The target was a DUF1330 domain-containing protein from Mycobacterium kubicae.

Target sequence: MSVYFVVNAAITNPGLLAEYMAEVAPVLSQIPCKVLVVDDDSEVIEGQPAGARTVILEFPSRQEFNEFYNSPQYEPLLGKRLAATEGFALLVSGLSADSSGPAPTT

Starting antibody Fv, numbered sequentially along each chain: VH: EVQLVESGPGLVKPSETLSLTCTVSRFSVGDYILTWIRQPPGKGLEWIGGIFFNLATFYSSWAKSRVTISVDTSKNQFSLKLSSVTAADTAVYYCARNGREGGRLVYAFDLWGQGTLVTVSS VL: DIQMTQSPSSLSASVGDRVTITCQSIKSDIDIGLGWYQQKPGKAPKLLIYEASTLQSGVPSRFSGSGSGTDFTLTISSLQPEDFATYYCAGIDKNTLVSTFGQGTKVEIK

Folding the sequences together gives this model.
Amino acid sequence: MSVYFVVNAAITNPGLLAEYMAEVAPVLSQIPCKVLVVDDDSEVIEGQPAGARTVILEFPSRQEFNEFYNSPQYEPLLGKRLAATEGFALLVSGLSADSSGPAPTT
Amino acid sequence: EVQLVESGPGLVKPSETLSLTCTVSRFSVGDYILTWIRQPPGKGLEWIGGIFFNLATFYSSWAKSRVTISVDTSKNQFSLKLSSVTAADTAVYYCARNGREGGRLVYAFDLWGQGTLVTVSS
Amino acid sequence: DIQMTQSPSSLSASVGDRVTITCQSIKSDIDIGLGWYQQKPGKAPKLLIYEASTLQSGVPSRFSGSGSGTDFTLTISSLQPEDFATYYCAGIDKNTLVSTFGQGTKVEIK
Repeated sequence: MSVYFVVNAAITNPGLLAEYMAEVAPVLSQIPCKVLVVDDDSEVIEGQPAGARTVILEFPSRQEFNEFYNSPQYEPLLGKRLAATEGFALLVSGLSADSSGPAPTT
Repeated sequence: EVQLVESGPGLVKPSETLSLTCTVSRFSVGDYILTWIRQPPGKGLEWIGGIFFNLATFYSSWAKSRVTISVDTSKNQFSLKLSSVTAADTAVYYCARNGREGGRLVYAFDLWGQGTLVTVSS
Repeated sequence: DIQMTQSPSSLSASVGDRVTITCQSIKSDIDIGLGWYQQKPGKAPKLLIYEASTLQSGVPSRFSGSGSGTDFTLTISSLQPEDFATYYCAGIDKNTLVSTFGQGTKVEIK
């Protein structure tokens, strides 16, 4: 079941964030994840976000996310992201896609 | 079919900006590392740079000062801009992608566009 | 940038010959990013071998890749008429995503 890593933040250090982005790209390239959203100009529809930056990554499982997030390769990069932004991150469960359910009765 | 197709002007004047677009079919520009490669007539292949998952761009040493690679996810396209061109920039320009195997990226260019010739001439 | 030195720059061979092309990197740890490509005149390059030794789907088994570290080899065990082309190695650094091509090797009919 896919999980989604959702980040919303204000950018407080654009130069440091650019360094983080360049350094995290190779790390993400080595794992089976998809980058669905990187939007630094998110439109507020309602409520109070932490900022205009929204990132959504899709992982095949919670285990795959945990292996990435807790890896020695990511640990110093996490420090950079947190120093460059102010906001929050959520790990969100995807819906189960049971497309192989019972065949329809005619 | 899965395809990449280069498009843009075939003739560019010296000192101007070369601008190309790669249109992608049957896969998302956000799912792959997307790359520009060129080949001057009668010469070898030269890697220019790429864009990864809409996150970051990366360039060869010579390209850093002159090249911008960007993506338009709404059109499923990515583009190349090369500033201040000279006759040395005359080449066939290819777009390409890395492969995927079992959900992970493969570090090789498994799919190429057909290429488009750009001539820099007065 | 990665430097890839490919040799020879050209060779002449007959149908049925065993052909060997080498590629040398100054940087070790490029095995997973090392590929071999074939290009015929007027055509886009075609991937033959990836990860130094893995045969791309649809590529004839007479092509093989070997080597590790800094030294890599493409071998054509029995050259066929359709194999006269220019061959390139390329390295993609998995840690920076920076890439480069070798200079190419033109394989010509003797």

Every structure and outcome described here was computed, and none was measured in a laboratory.

With the starting design as the baseline, heavy-chain Asn54→Phe/Ala56→Ile was predicted to lower affinity for the target. Both original CDR-H2 residues had only grazed the surface, whereas Phe54 rested on target Val35 and Ile56 on target Met21 and Ala25. However, heavy-chain Phe52 lost target Leu28, and heavy-chain Tyr107 lost part of its hold on target Ser29. The added bulk may have shifted the antibody's fit.

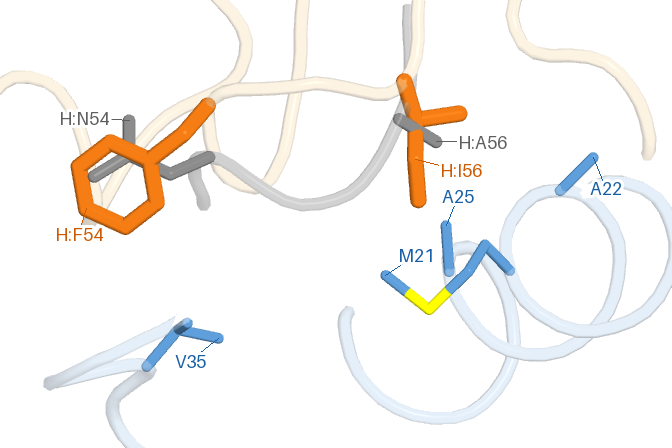
Heavy-chain Asn54→Phe/Ala56→Ile beside target Met21, Ala22, Ala25 and Val35, with old side chains in gray, new ones in orange and target residues in blue. Dashes in these pictures mark polar contacts in a single prediction; some don't hold up in repeat predictions, and the text doesn't count them.

Predicted binding strength for heavy-chain Arg100→Phe, in CDR-H3, was level with the baseline. The arginine had only brushed target Cys33, and the phenylalanine found no stable partner, so little seemed to depend on this side chain.

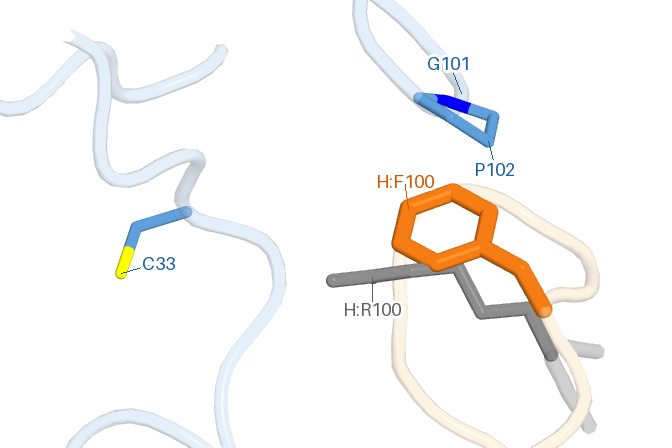
Heavy-chain Arg100→Phe with target Cys33, Gly101 and Pro102.

The model suggested that heavy-chain Leu55→Ile/Leu105→Asn left recognition of the target about the same. Ile55 kept the nonpolar contacts with target Met21 and Val35, exchanging Val38 for Ala25. In CDR-H3, Asn105 still lay against target Ser29 and added backbone hydrogen bonds to Ser29 and Gln30, while heavy-chain Tyr107 moved from Ser29 to Gln30. Gains and losses may have cancelled.

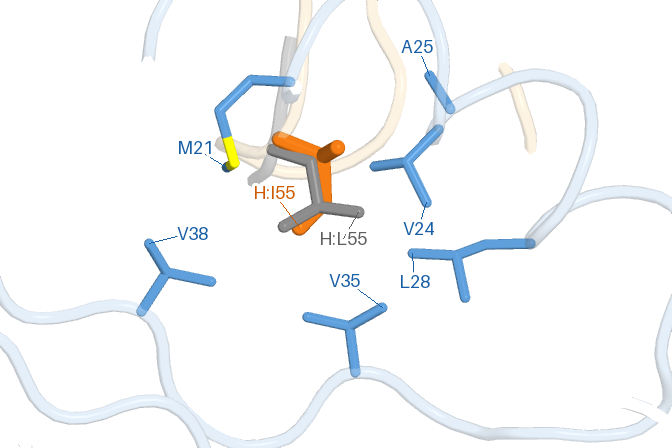
Heavy-chain Leu55→Ile among target Met21, Val24, Ala25, Leu28, Val35 and Val38.

Heavy-chain Gly30→Ser/Tyr107→Arg was expected to keep affinity near the baseline. Position 30, in CDR-H1, only skimmed target Val35 in either form. Arg107 gave up the tyrosine's packing and hydrogen bonds at target Ser29, but heavy-chain Leu105 gained a backbone hydrogen bond there, and heavy-chain Arg104 settled against target Gln30 and Ile31. Neighbours in CDR-H3 could apparently compensate for the tyrosine.

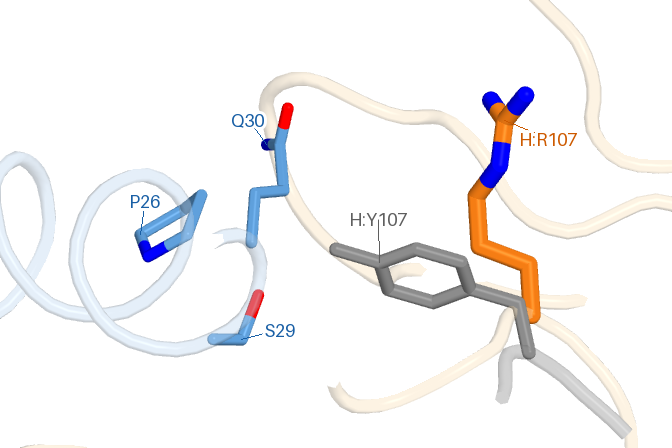
Heavy-chain Tyr107→Arg near target Pro26, Ser29 and Gln30.

Computed binding strength for heavy-chain Leu105→Phe was higher than the baseline, and this design replaced it. Like the leucine, Phe105 lay against target Ser29, but the two backbones now also shared a hydrogen bond. Heavy-chain Phe52 additionally reached target Val35, and heavy-chain Tyr107 reached target Gln30. The broad, rigid ring may have seated the loop better against the helix.

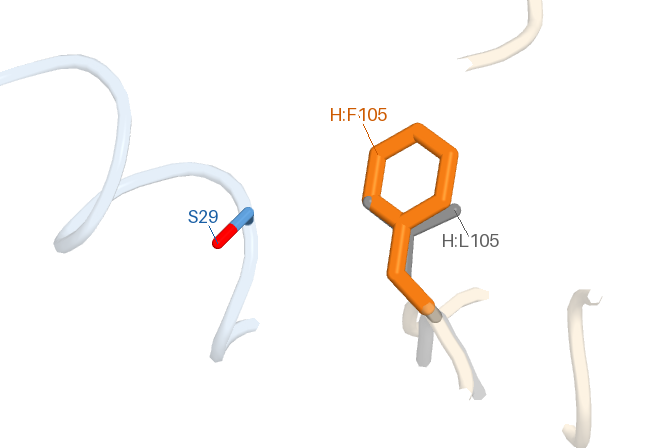
Heavy-chain Leu105→Phe at target Ser29.

According to the model, heavy-chain Ile33→Leu/Tyr107→Val hindered recognition. Leu33, in CDR-H1, lost a faint contact with target Ser29, and Val107 retained none of the tyrosine's packing or hydrogen bonds at target Ser29 and Gln30. Since the earlier design had tolerated losing the tyrosine, the cost may have come from valine in particular or from the edit at position 33.

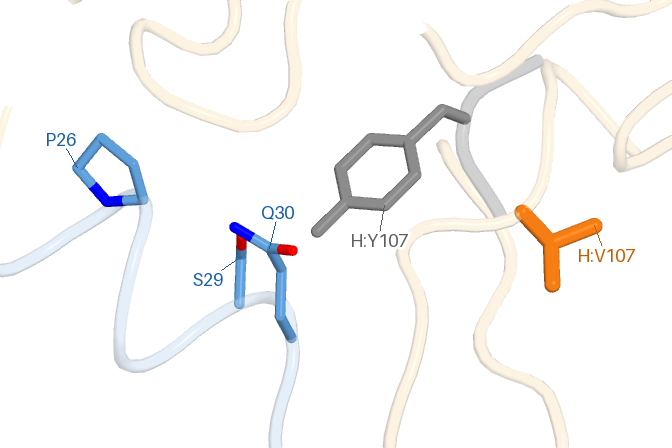
Heavy-chain Tyr107→Val near target Pro26, Ser29 and Gln30.

Light-chain Lys94→Arg, in CDR-L3, was predicted to hold affinity at the baseline. Both long, basic residues lay against target Gln30 and hydrogen-bonded to it through their backbone, an interaction that either could supply. A new hydrogen bond from light-chain Asn95 to the same glutamine brought no evident benefit.

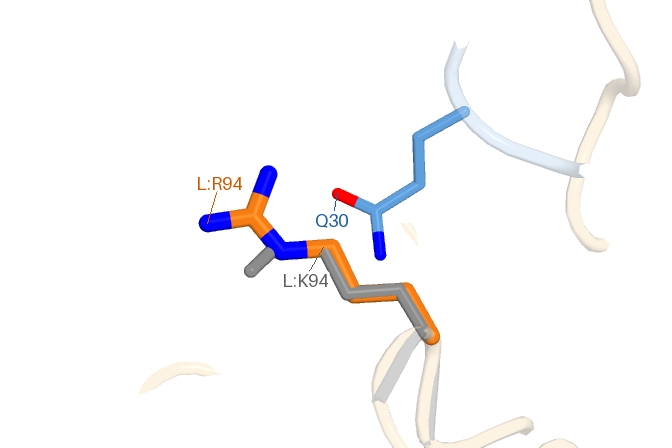
Light-chain Lys94→Arg at target Gln30.

Modelled binding strength for heavy-chain Leu55→Ile/Tyr107→Asn exceeded the baseline, and both edits were carried forward. Ile55 kept target Met21 and Ala25 and traded Leu28 for Val35, so its branched side chain bridged helix and strand. Asn107 made no lasting contact, while heavy-chain Arg104 took over packing on target Gln30 from light-chain Lys94. Neither edit was tested alone, and Ile55 had earlier appeared in a neutral pair, so the gain could not be assigned to either.

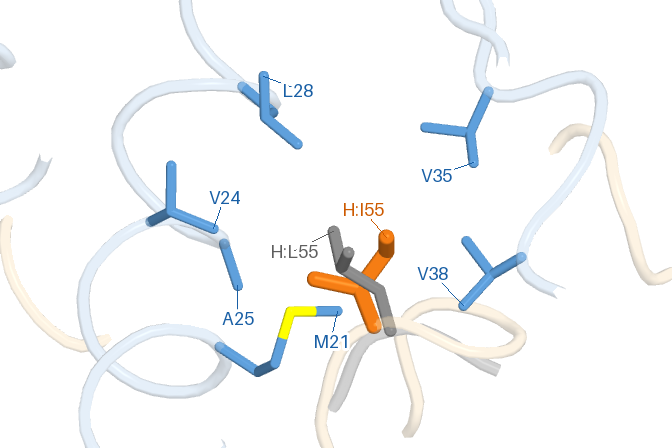
Heavy-chain Leu55→Ile with target Met21, Val24, Ala25, Leu28, Val35 and Val38.

The model indicated that light-chain Thr96→Ser/Leu97→Pro severely hindered recognition. Leu97 had covered target Ala25 and Pro26, whereas the proline reached only Pro26, and Ser96 lost the threonine's marginal contact with that residue. Heavy-chain Phe52 also came away from target Leu28. Proline is shorter than leucine and restricts the backbone, so it may have both uncovered the helix and distorted CDR-L3, although the serine could have contributed.

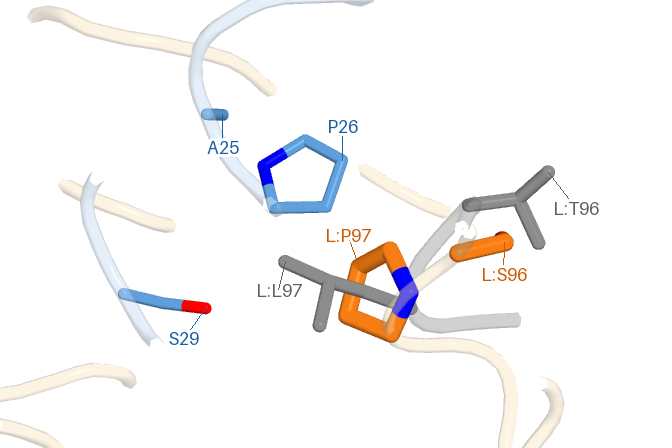
Light-chain Thr96→Ser/Leu97→Pro beside target Ala25, Pro26 and Ser29.

Heavy-chain Arg104→Val with light-chain Thr96→Ile left predicted affinity close to the baseline. Val104 lost the arginine's hydrogen bond to the backbone of target Gln30 but still lay along Gln30, Ile31 and Pro32. Ile96 remained at the fringe of target Pro26. At position 104, nonpolar packing therefore seemed to matter more than charge.

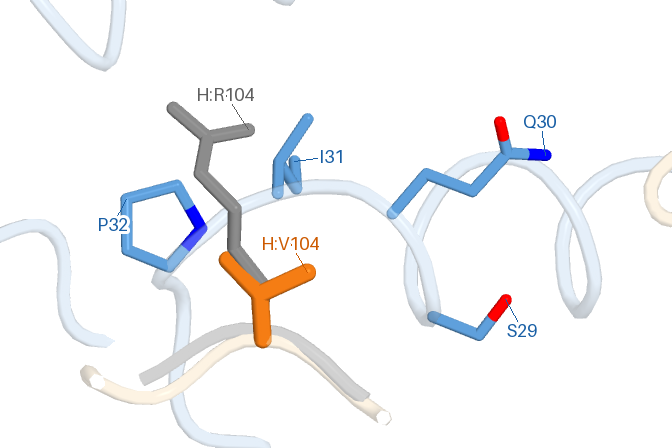
Heavy-chain Arg104→Val with target Ser29, Gln30, Ile31 and Pro32.

Predicted binding strength for heavy-chain Ile55→Gly/Phe105→Leu fell far below the baseline. Glycine, having no side chain, abandoned target Met21, Ala25 and Val35, and new contacts from heavy-chain Asn54 to Met21 did not make up for it. Leu105 kept its contacts with target Ser29, although it reversed an earlier favourable edit. Uncovering the hydrophobic patch probably explained much of the loss.

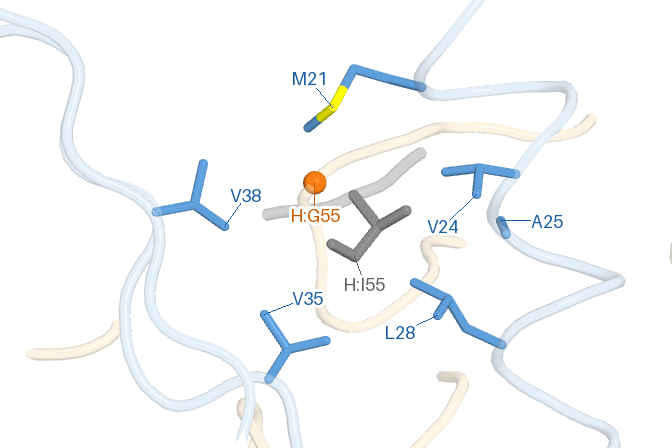
Heavy-chain Ile55→Gly among target Met21, Val24, Ala25, Leu28, Val35 and Val38.

In the model, heavy-chain Phe52→His/Phe105→Leu greatly weakened recognition. Phe52, in CDR-H2, had spanned target Ala25, Leu28, Ser29 and Val35, but the histidine only grazed Ala25 and Val35. Its smaller, more polar ring was presumably a poor match for this largely nonpolar surface. Leu105 again held on to target Ser29, though it may have shared in the cost.

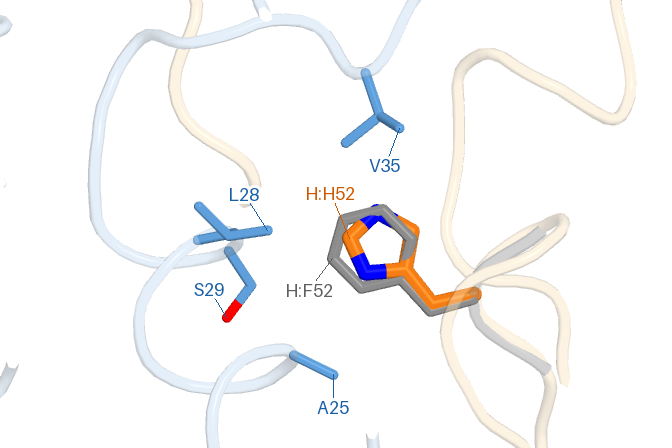
Heavy-chain Phe52→His with target Ala25, Leu28, Ser29 and Val35.

Heavy-chain Phe105→Leu with light-chain Ser99→Gly was expected to reduce affinity from the baseline. Leu105 preserved both the packing and the backbone hydrogen bond at target Ser29, and neither residue at position 99, in CDR-L3, made a stable contact. The contacts thus left the loss unexplained, but it agreed with the earlier preference for Phe105. It was also milder than in the two preceding designs, implying that Gly55 and His52 carried costs of their own.

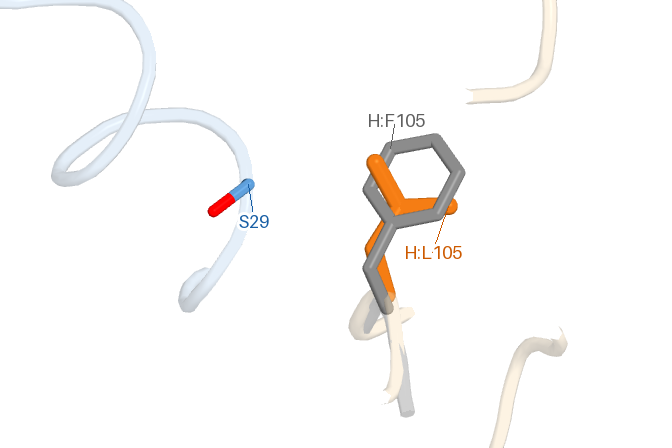
Heavy-chain Phe105→Leu at target Ser29.

Computed binding strength for heavy-chain Phe52→Tyr roughly matched the baseline. The tyrosine still covered target Ala25, Ser29 and Val35, although it no longer reached Leu28, and heavy-chain Arg104 lost its packing on target Gln30. Set beside the histidine result, this suggested that the site needed a six-membered aromatic ring and could tolerate a hydroxyl.

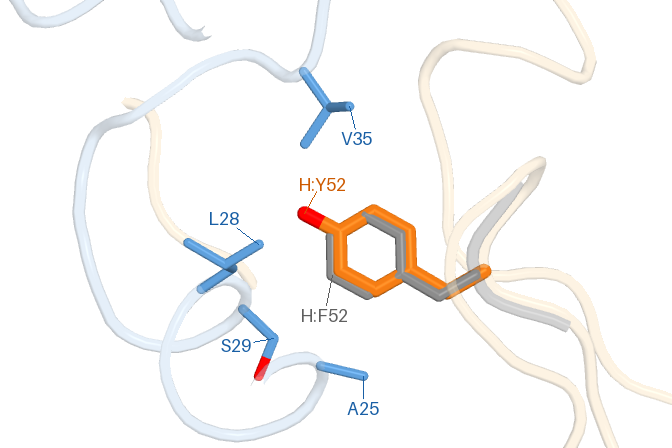
Heavy-chain Phe52→Tyr with target Ala25, Leu28, Ser29 and Val35.

The model suggested that heavy-chain Asn54→Gly/Arg104→Lys enhanced recognition, and this design became the baseline. Asn54 had rested on target Val38, whereas the glycine only skirted Met21 and Val38, and neighbouring heavy-chain Ile55 now also reached target Leu28. Lys104 lost the hydrogen bond to target Gln30 but still lay along Gln30, Ile31 and Pro32. Glycine may have let CDR-H2 settle more deeply, consistent with the loss when this loop was made bulkier, but the two edits were not separated.

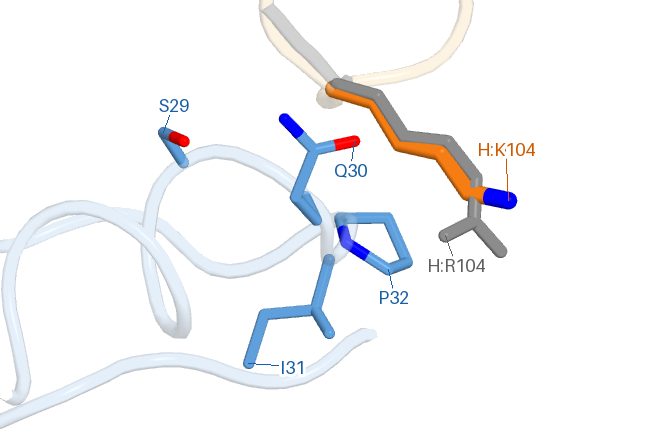
Heavy-chain Arg104→Lys with target Ser29, Gln30, Ile31 and Pro32.

This was the best design overall, predicted to bind far better than the start and with a confidently modelled interface. It carried heavy-chain Asn54→Gly/Leu55→Ile/Arg104→Lys/Leu105→Phe/Tyr107→Asn and an unchanged light chain.

Its sequence was: VH: EVQLVESGPGLVKPSETLSLTCTVSRFSVGDYILTWIRQPPGKGLEWIGGIFFGIATFYSSWAKSRVTISVDTSKNQFSLKLSSVTAADTAVYYCARNGREGGKFVNAFDLWGQGTLVTVSS VL: DIQMTQSPSSLSASVGDRVTITCQSIKSDIDIGLGWYQQKPGKAPKLLIYEASTLQSGVPSRFSGSGSGTDFTLTISSLQPEDFATYYCAGIDKNTLVSTFGQGTKVEIK

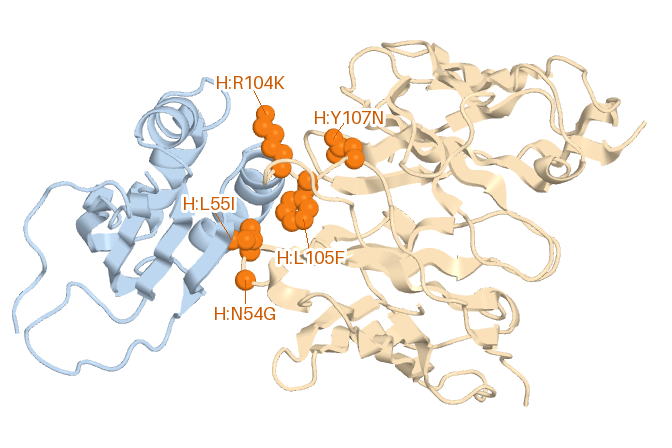
The final complex, with the target in pale blue, the antibody in pale orange and side chains that differ from the start as orange spheres.

Overall, the predictions favoured hydrophobic coverage of the target's helical Met21, Ala25 and Leu28 and the adjacent strand residue Val35, supplied by phenylalanine or tyrosine at heavy-chain 52 and a branched aliphatic residue at heavy-chain 55. They preferred phenylalanine at heavy-chain 105, against target Ser29, and leucine at light-chain 97, over target Ala25 and Pro26. Heavy-chain 104 appeared to need a side chain able to lie along target Gln30, Ile31 and Pro32, charged or not. Side-chain hydrogen bonds seemed less important, since the best design did without those of heavy-chain Tyr107. The features to avoid, all inferred from paired edits, were histidine at heavy-chain 52, glycine at 55, added bulk at 54 and 56, Leu33 combined with Val107, and Ser96 with Pro97 in the light chain.